# Designing a nanobody against a Thermocladium SCP2 domain protein

Our target was an SCP2 domain-containing protein from Thermocladium: MSSEDPIQLLSNLIDANKQKIAEKMKNVDKVFQFQGSNLEAFYVQIKGGTASVVKGVHSSPNLSISISRDNLIKLIKGELDPISAFFKGQLMITKGNPMEAMDLINLMK

We started from this nanobody, numbered sequentially along its chain: DVQLVESGGGSVQAGGSLRLSCAASGRDFSDFYFAWFRQAPGKEREFVVAIMGSGDEKSYADSVKGRFTISVDNAKDTVYLQMNSLKPEDTAVYYCAARQYDYATGKLQSYWGLGTQVTVSS

Folding the sequences together gives this model.
């Protein structure tokens, strides 16, 4: 198990991309729920040109993602490709249309 | 009610090229995730490449990166796999796969073609 914290890694990534999010995602209003093995549940909210990471379970996410802690770390670091992970079952969509993930994918690039 | 039909398979010498096609019938194409998988005799089916129906995102297995190119023609509802610099190790049945979210059922649907044979002679 990696000692890295995926919530902290994702928060750092959001901070690093703050200007891109403000400019490119100002019209996005979506909630992305994350859960999985060895992973504390949390969600990412993108709204009004900002993104935040919130611990817990949102009542009405646009997309719910099941992914292990280790695979999420690889995903954030660019070591795991989200499309291949989706087809291989390493990343599963448990609620919502996978096309909703495009904003999340673009945020992490 | 979605059918995937592969074509373009055949036999070729090592170093040669083939282009596979996967036609999706019955539905709007832009809404799908597509992939190619392959299965050699006595081996498990393995991932080759995937693309979003929009064409924005692509993913290649390491063993084919730089040699294979996936693309989508939304006007023809067809996904293509251009295979260059073919090796005997690429010999397999190639399967087109697709996934689409069905708003009516709230579930992710998966579809598979019947496969097309690719044989690469040394």
């Amino acid at each position: 198990m990696s000692s890295e914290d995926p919530i902290q890694l994702l928060s750092n990534l959001i901070d690093a991309n703050k200007q891109k999010i403000a400019e490119k995602m100002k019209n996005v209003d979506k909630v992305f729920q994350f859960q999985g093995s060895n992973l504390e549940a949390f969600y990412v909210q993108i709204k009004g040109g900002t993104a935040s990471v919130v611990k817990g379970v949102h009542s009405s996410p646009n997309l719910s993602i099941s992914i292990s802690r280790d695979n999420l770390i690889k995903l954030i670091k660019g070591e795991l490709d989200p499309i291949s992970a989706f087809f291989k079952g390493q990343l599963m969509i448990t609620k919502g249309n996978p096309m909703e993930a495009m904003d999340l994918i673009n945020l992490m690039k | 009610d979605v059918q995937l039909v592969e074509s373009g398979g055949g036999s070729v010498q090592a170093g040669g090229s083939l282009r596979l096609s996967c036609a999706a019938s019955g539905r709007d194409f832009s809404d799908f995730y597509f992939a190619w998988f392959r299965q050699a005799p006595g081996k498990e089916r393995e991932f080759v490449v995937a693309i979003m129906g929009s064409g924005d995102e692509k993913s290649y297995a390491d063993s084919v990166k730089g040699r294979f190119t996936i693309s989508v023609d939304n006007a023809k509802d067809t996904v293509y796999l251009q295979m260059n610099s073919l090796k005997p190790e690429d010999t397999a049945v190639y399967y087109c796969a697709a996934r689409q979210y069905d708003y009516a059922t709230g579930k992710l649907q998966s579809y598979w073609g019947l496969g097309t044979q690719v044989t690469v002679s040394s």

Nothing here was measured: the structures were computed, and each change in binding reflects how a prediction rated that variant's interface.

## Trial 1: Y33F + G106D

Our first pair, Y33F + G106D, was expected to enhance affinity greatly. In CDR1, Phe33 kept tyrosine's contacts with the target's Phe86, Phe87, Pro98 and Met99, and shedding a hydroxyl plausibly suited so oily a patch. In CDR3, Asp106 hydrogen-bonded to the backbone of target Gly96, where glycine had made no lasting contact. Either edit could have helped, and both went into the working design.

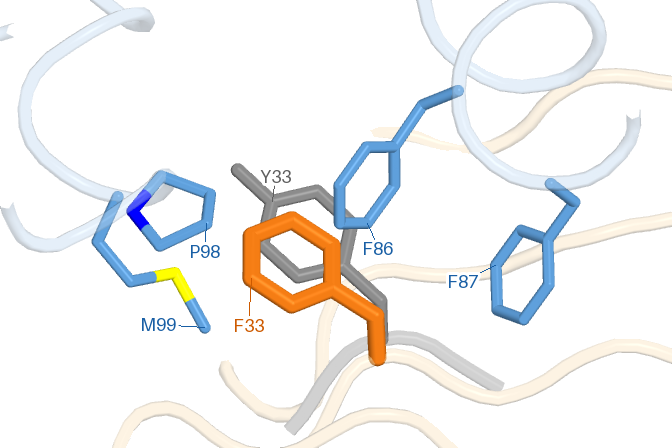
Y33F beside target Phe86, Phe87, Pro98 and Met99, with the old side chain gray, the new one orange and target residues blue. Dashes in these pictures mark polar contacts in a single prediction; the text follows the consensus of the predictions, so the two can differ.

## Trial 2: S59Y + R99V

With S59Y + R99V, we saw an expected reduction in affinity. In CDR2, Tyr59 reached the target's Met102, Ile105 and Lys109 but gave up serine's hydrogen bond to Asp81. In CDR3, Val99 still touched target Phe86 and Phe87, without arginine's hydrogen bond to the Phe86 backbone. The wider reach apparently did not repay the losses, and we kept neither edit.

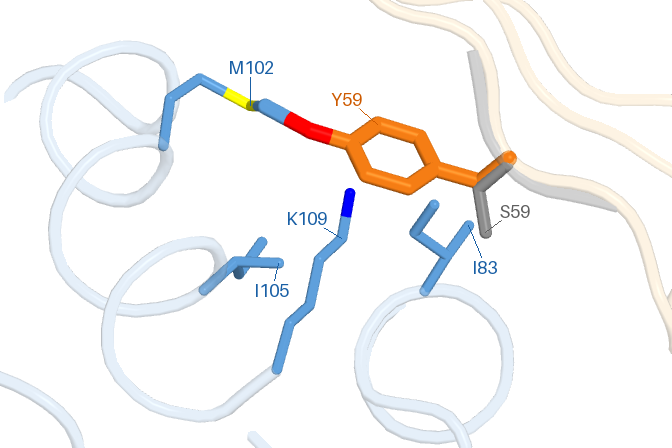
S59Y near target Ile83, Met102, Ile105 and Lys109, with the old binder laid onto the new pose.

## Trial 3: A50P + A98M

A50P + A98M was expected to reduce affinity sharply. Ala50 in CDR2 had rested against target Phe87, while Ala98 in CDR3 only grazed it. The variant could not be placed reliably on the target, so we had no new contacts to read. Proline may have disturbed the binder's strand, or methionine may have been too bulky. Both were dropped.

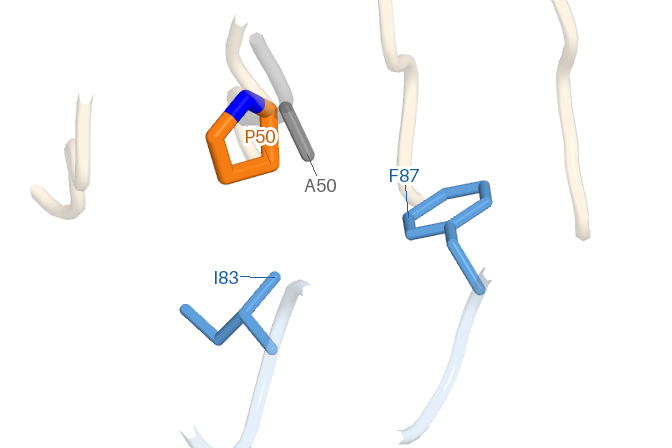
A50P with target Ile83 and Phe87.

## Trial 4: S59I + D106E

Next came S59I + D106E, also expected to reduce affinity greatly, and its binding geometry was uncertain. Both original residues had made hydrogen bonds, Ser59 to target Asp81 and Asp106 to the Gly96 backbone. Isoleucine has no hydroxyl to offer, and glutamate holds its charge farther out, so either might have spoiled a polar contact. The working design stood.

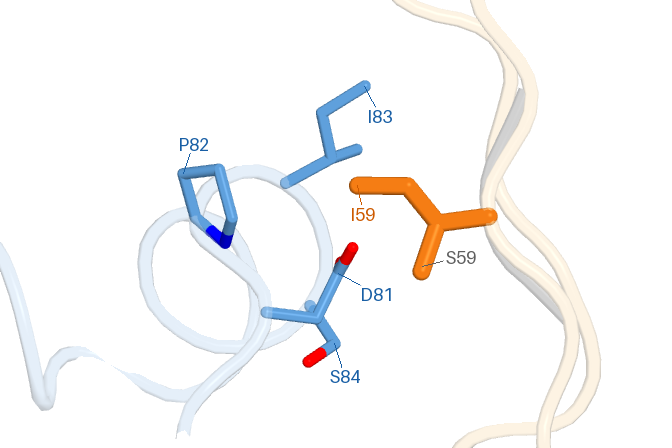
S59I near target Asp81, Pro82, Ile83 and Ser84, with the variant laid onto the earlier design's pose.

## Trial 5: F34W + Y101V

A large expected reduction in affinity followed F34W + Y101V. At CDR1 position 34, either ring merely brushed target Phe87. In CDR3, however, Tyr101 had covered the target's Gly96, Asn97 and Pro98, and valine reached only Pro98. The binder's Asp106 also lost its hydrogen bond to Gly96. That pointed toward the missing tyrosine, though tryptophan could have strained the fold. Neither edit stayed.

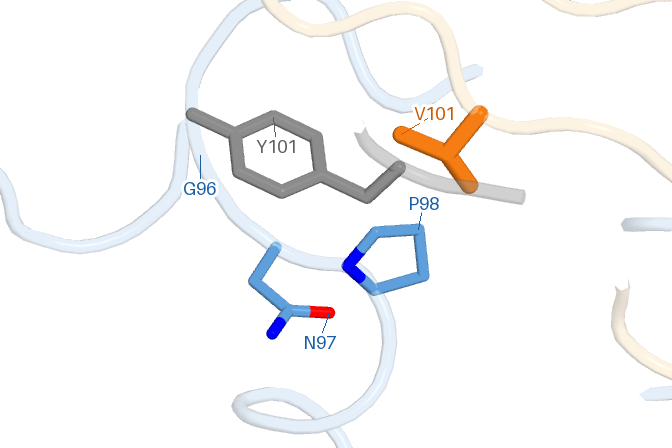
Y101V beside target Gly96, Asn97 and Pro98.

## Trial 6: R99D + Y101Q

R99D + Y101Q was expected to reduce affinity severely, and yielded no trustworthy arrangement of the complex. Arg99 had laid its long chain against target Phe86 and Phe87, where a short, charged aspartate would probably fit poorly. Glutamine, meanwhile, lacked the flat ring that Tyr101 had set against the target's Gly96 to Pro98. We discarded the pair.

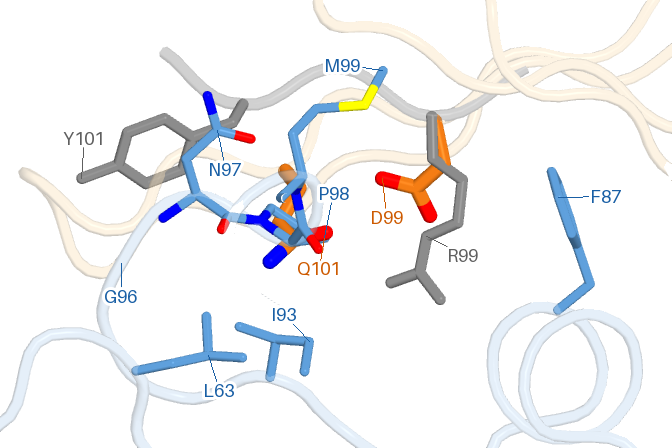
R99D + Y101Q near target Phe87, Gly96, Asn97 and Pro98, with the variant laid onto the earlier design's pose.

## Trial 7: F33A + Y103P

F33A + Y103P was expected to leave affinity about the same. Ala33 retained only target Phe87 from the patch phenylalanine had covered, and Pro103 in CDR3 abandoned tyrosine's hydrogen bond to target Asn97. Why so little effect? Perhaps the binder compensated: its Met52 shifted from the target's Met99 and Met102 to Ile83 and Phe86, and its Arg99 hydrogen-bonded to the Phe87 backbone. The edits might also have offset each other. Neither was adopted here.

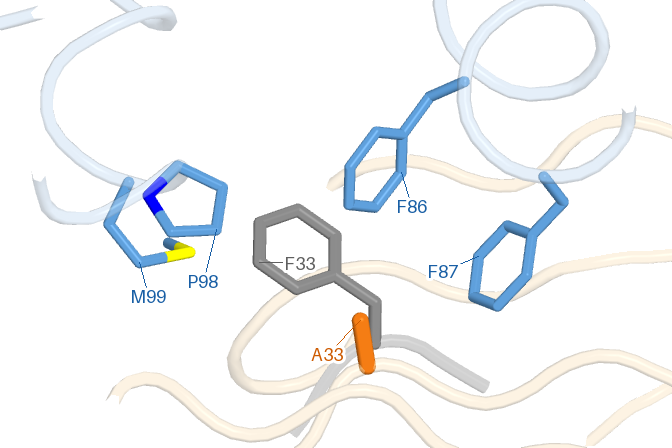
F33A with target Phe86, Phe87, Pro98 and Met99.

## Trial 8: S59T + R99G

For S59T + R99G, the expectation was a steep reduction in affinity, with no dependable pose. Threonine kept the hydroxyl that Ser59 had offered target Asp81, but added a methyl group near Ile83. Glycine removed the whole side chain that had met target Phe86 and Phe87. That looked like the harsher edit, though we could not separate them, and both were set aside.

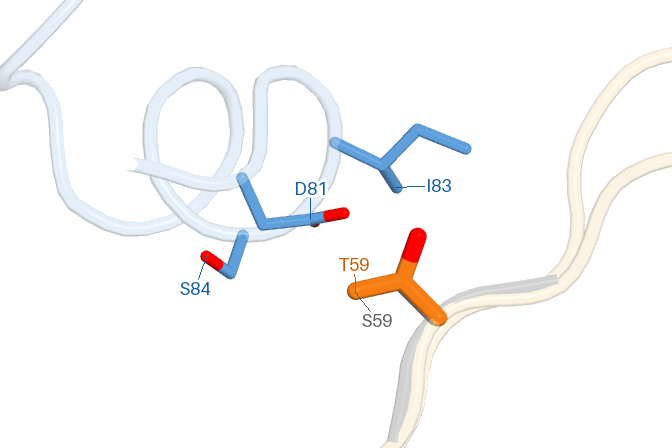
S59T near target Asp81, Ile83 and Ser84, with the variant laid onto the earlier design's pose.

## Trial 9: Y101H + L108I

Y101H + L108I looked conservative, yet was expected to reduce affinity greatly and left the binder's placement unresolved. Histidine offered a smaller, more polar ring to the target's Gly96 to Pro98. Isoleucine branches closer to the backbone than Leu108, which had nestled against target Phe86 and Pro98. Exact shape seemed to matter at one or both of these CDR3 positions, so the originals remained.

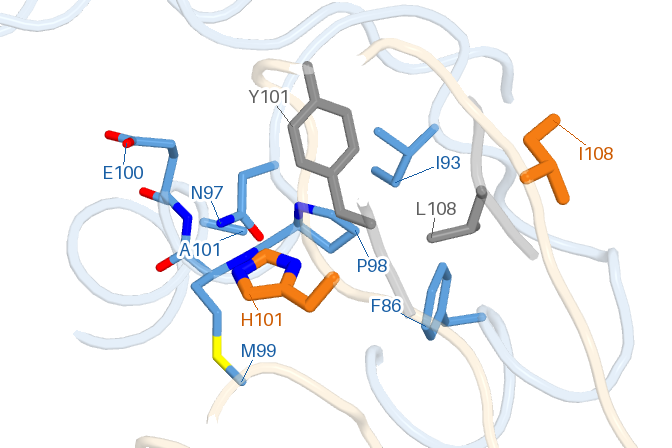
Y101H + L108I near target Phe86, Ile93, Asn97 and Pro98, with the variant laid onto the earlier design's pose.

## Trial 10: S54A

On its own, S54A was expected to have little effect on affinity. Neither serine nor alanine at this CDR2 position made a persistent contact with the target, so the hydroxyl probably had no job at the interface. The binder's Met52 picked up target Ile83 without evident benefit, and we kept serine.

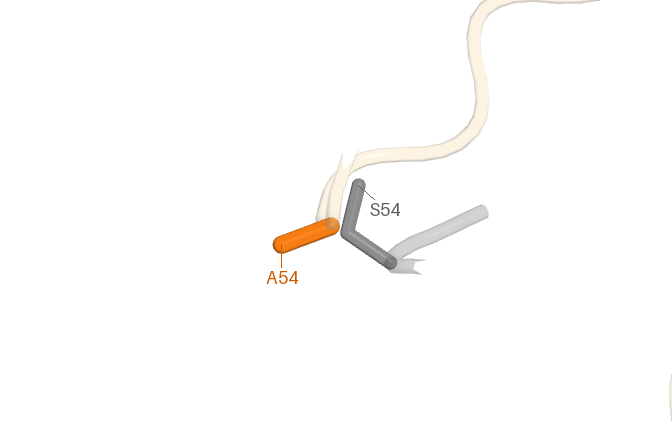
S54A, with no target residue close enough to be drawn.

## Trial 11: E57R

The charge reversal E57R was expected to enhance affinity. Glu57 in CDR2 had touched the target's Ile83 and Met102 and formed a salt bridge with Lys109. Arginine instead paired with target Asp103, hydrogen-bonded to the Met102 backbone and lay against Asn106. The binder's framework Phe47 also gained target Phe87. A long, positive side chain could apparently engage both charge and backbone on this helix, and Arg57 joined the working design.

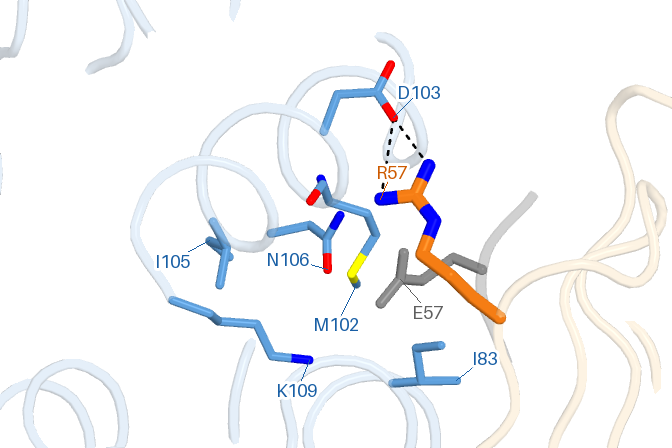
E57R among target Ile83, Met102, Asp103, Asn106 and Lys109.

## Trial 12: A50L + L108M

We then tried A50L + L108M, which was expected to reduce affinity heavily and gave no credible complex. Leucine may have crowded the space where Ala50 met target Phe87. Methionine was still hydrophobic, but perhaps lacked the branched shape that Leu108 had fitted against target Phe86 and Pro98. Neither went forward.

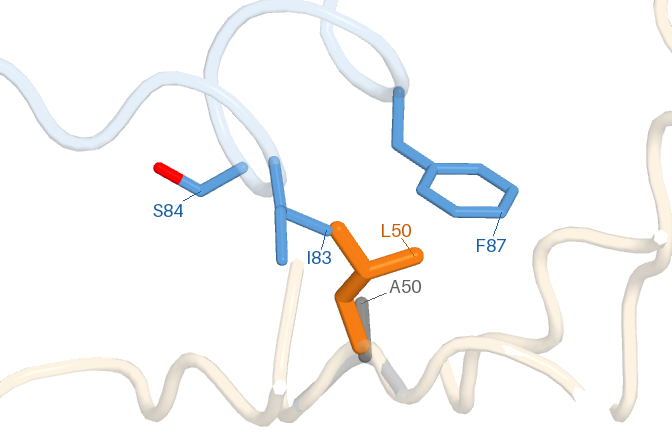
A50L near target Ile83, Ser84 and Phe87, with the variant laid onto the earlier design's pose.

## Trial 13: F33Y + R99T

F33Y + R99T brought another large expected reduction in affinity, again without a reliable pose. Tyrosine returned a hydroxyl to the hydrophobic patch around target Phe86 and Met99, although the starting design had docked with it. Threonine had neither the reach nor the charge that Arg99 had brought to target Phe86 and Phe87, making it a plausible culprit. We dropped both.

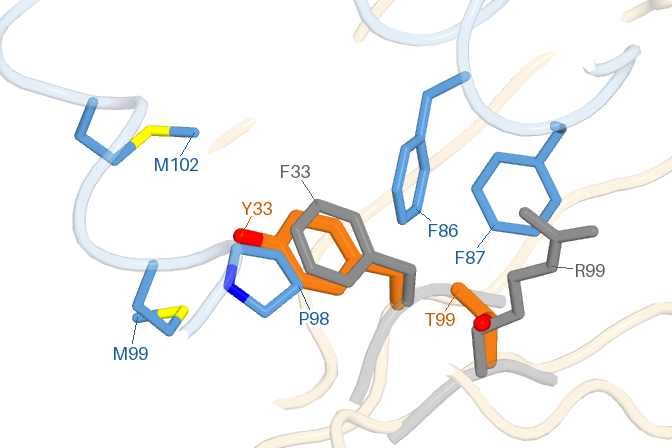
F33Y + R99T with target Phe86, Phe87, Pro98, Met99 and Met102.

## Trial 14: K58T + R99K

Affinity was expected to be enhanced by K58T + R99K. In CDR2, Thr58 only skimmed target Ile83, as lysine had. Lys99 stayed against target Phe86 and Phe87 but lost arginine's backbone hydrogen bond, so that bond was apparently dispensable. What lysine preserved was a long, positive side chain, well suited to aromatic rings. The binder's Met52 also gained target Phe86 and Met102, while Arg57 traded Asn106 for Met99. Both edits entered the working design, with the credit undivided.

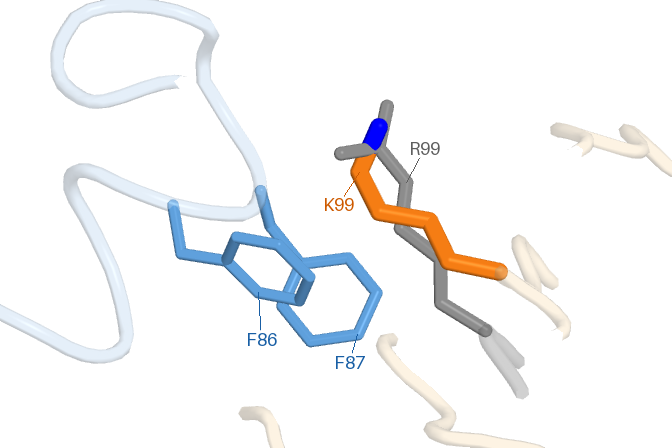
R99K beside target Phe86 and Phe87.

## Trial 15: Y103P + S110D

Y103P + S110D, both in CDR3, was expected to enhance affinity as well. By now Tyr103 had only a glancing contact with target Asn97, and proline had no regular partner. Position 110 stayed clear of the target, and the binder's Asp106 actually lost a salt bridge to target Lys95. The contacts did not explain the gain, though proline might have stiffened the loop. We carried both forward.

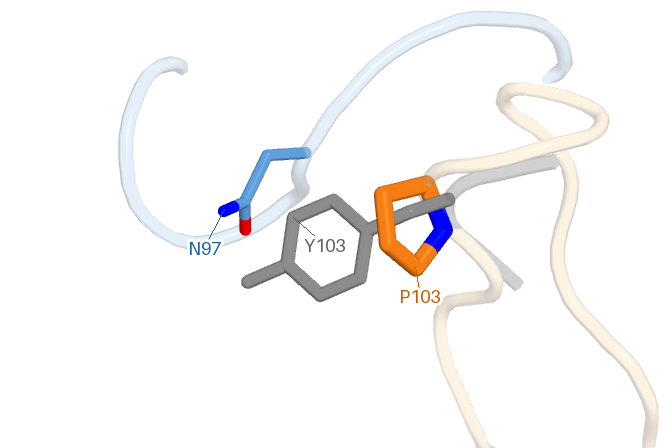
Y103P near target Asn97.

## Trial 16: D28I + Q100I

With D28I + Q100I, affinity was expected to be reduced. Neither position, in CDR1 and CDR3 respectively, held a contact with the target before or after. The binder's Met52 lost target Phe86, but Asp31 gained Met99 and Asp106 recovered its salt bridge to Lys95. These mixed changes offered no clear explanation, and the working design stayed as it was.

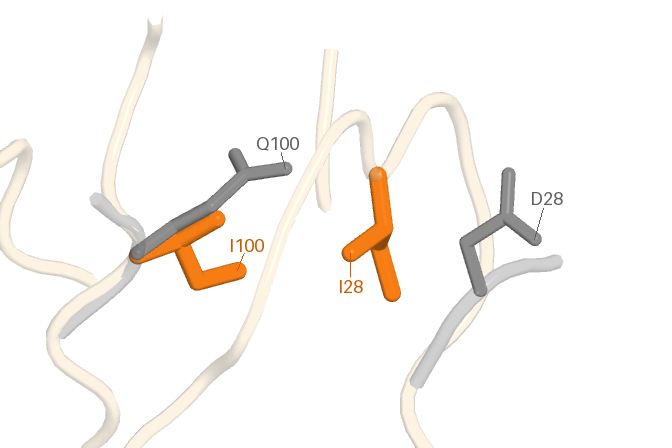
D28I + Q100I, with the old binder laid onto the new pose and no target residue close enough to be drawn.

## Trial 17: L108K

L108K alone was expected to reduce affinity greatly. Leucine had sat among the target's Phe86, Ile93 and Pro98. Lysine kept only Pro98 and hydrogen-bonded to the Gly96 backbone, while the binder's Asp106 lost its own backbone bond to Gly96 and Met52 came away from Phe86 and Met102. A charged side chain was evidently a poor substitute in this hydrophobic niche, so leucine stayed.

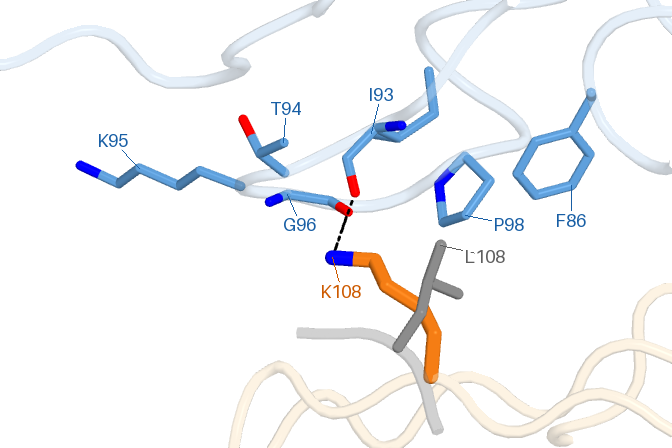
L108K among target Phe86, Ile93, Gly96 and Pro98.

## What this target wants from a binder

The best design came from trial 15 and carried Y33F + E57R + K58T + R99K + Y103P + G106D + S110D. It had a confidently modelled interface and was expected to bind far more strongly than the start.

Here is its sequence: DVQLVESGGGSVQAGGSLRLSCAASGRDFSDFFFAWFRQAPGKEREFVVAIMGSGDRTSYADSVKGRFTISVDNAKDTVYLQMNSLKPEDTAVYYCAAKQYDPATDKLQDYWGLGTQVTVSS

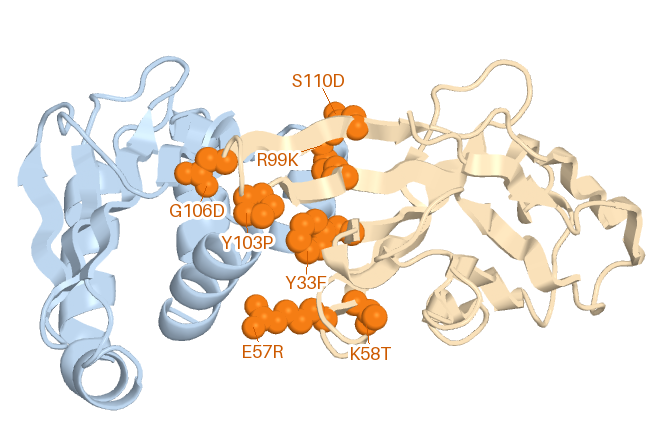
The final complex, with the target pale blue, the binder pale orange and side chains that differ from the start as orange spheres.

So what did the predictions favor? At the centre, they favored hydrophobic cover for the target's helical Phe86, Phe87, Pro98 and Met99. The binder supplied this with Phe33, Met52 and Leu108, supported by Ala35, Ala50 and framework Phe37 and Phe47. They also favored a small residue at binder position 50, a long, positive one at 99, and tyrosine at 101 across the target's Gly96 to Pro98. Position 33 seemed more forgiving, since one alanine variant held level.

Around the rim, the predictions favored well-placed polar partners: the binder's Arg57 for target Asp103, Ser59 for Asp81, and Asp106 beside Lys95 and the Gly96 backbone.

The clearest thing to avoid was lysine in place of Leu108. Variants that shortened position 99 to a small or acidic residue, or replaced Ala50, Ser59 or Tyr101, were also consistently disfavored, as were those with other hydrophobic residues at 108. Those edits all came in pairs, so the warnings about them were less certain.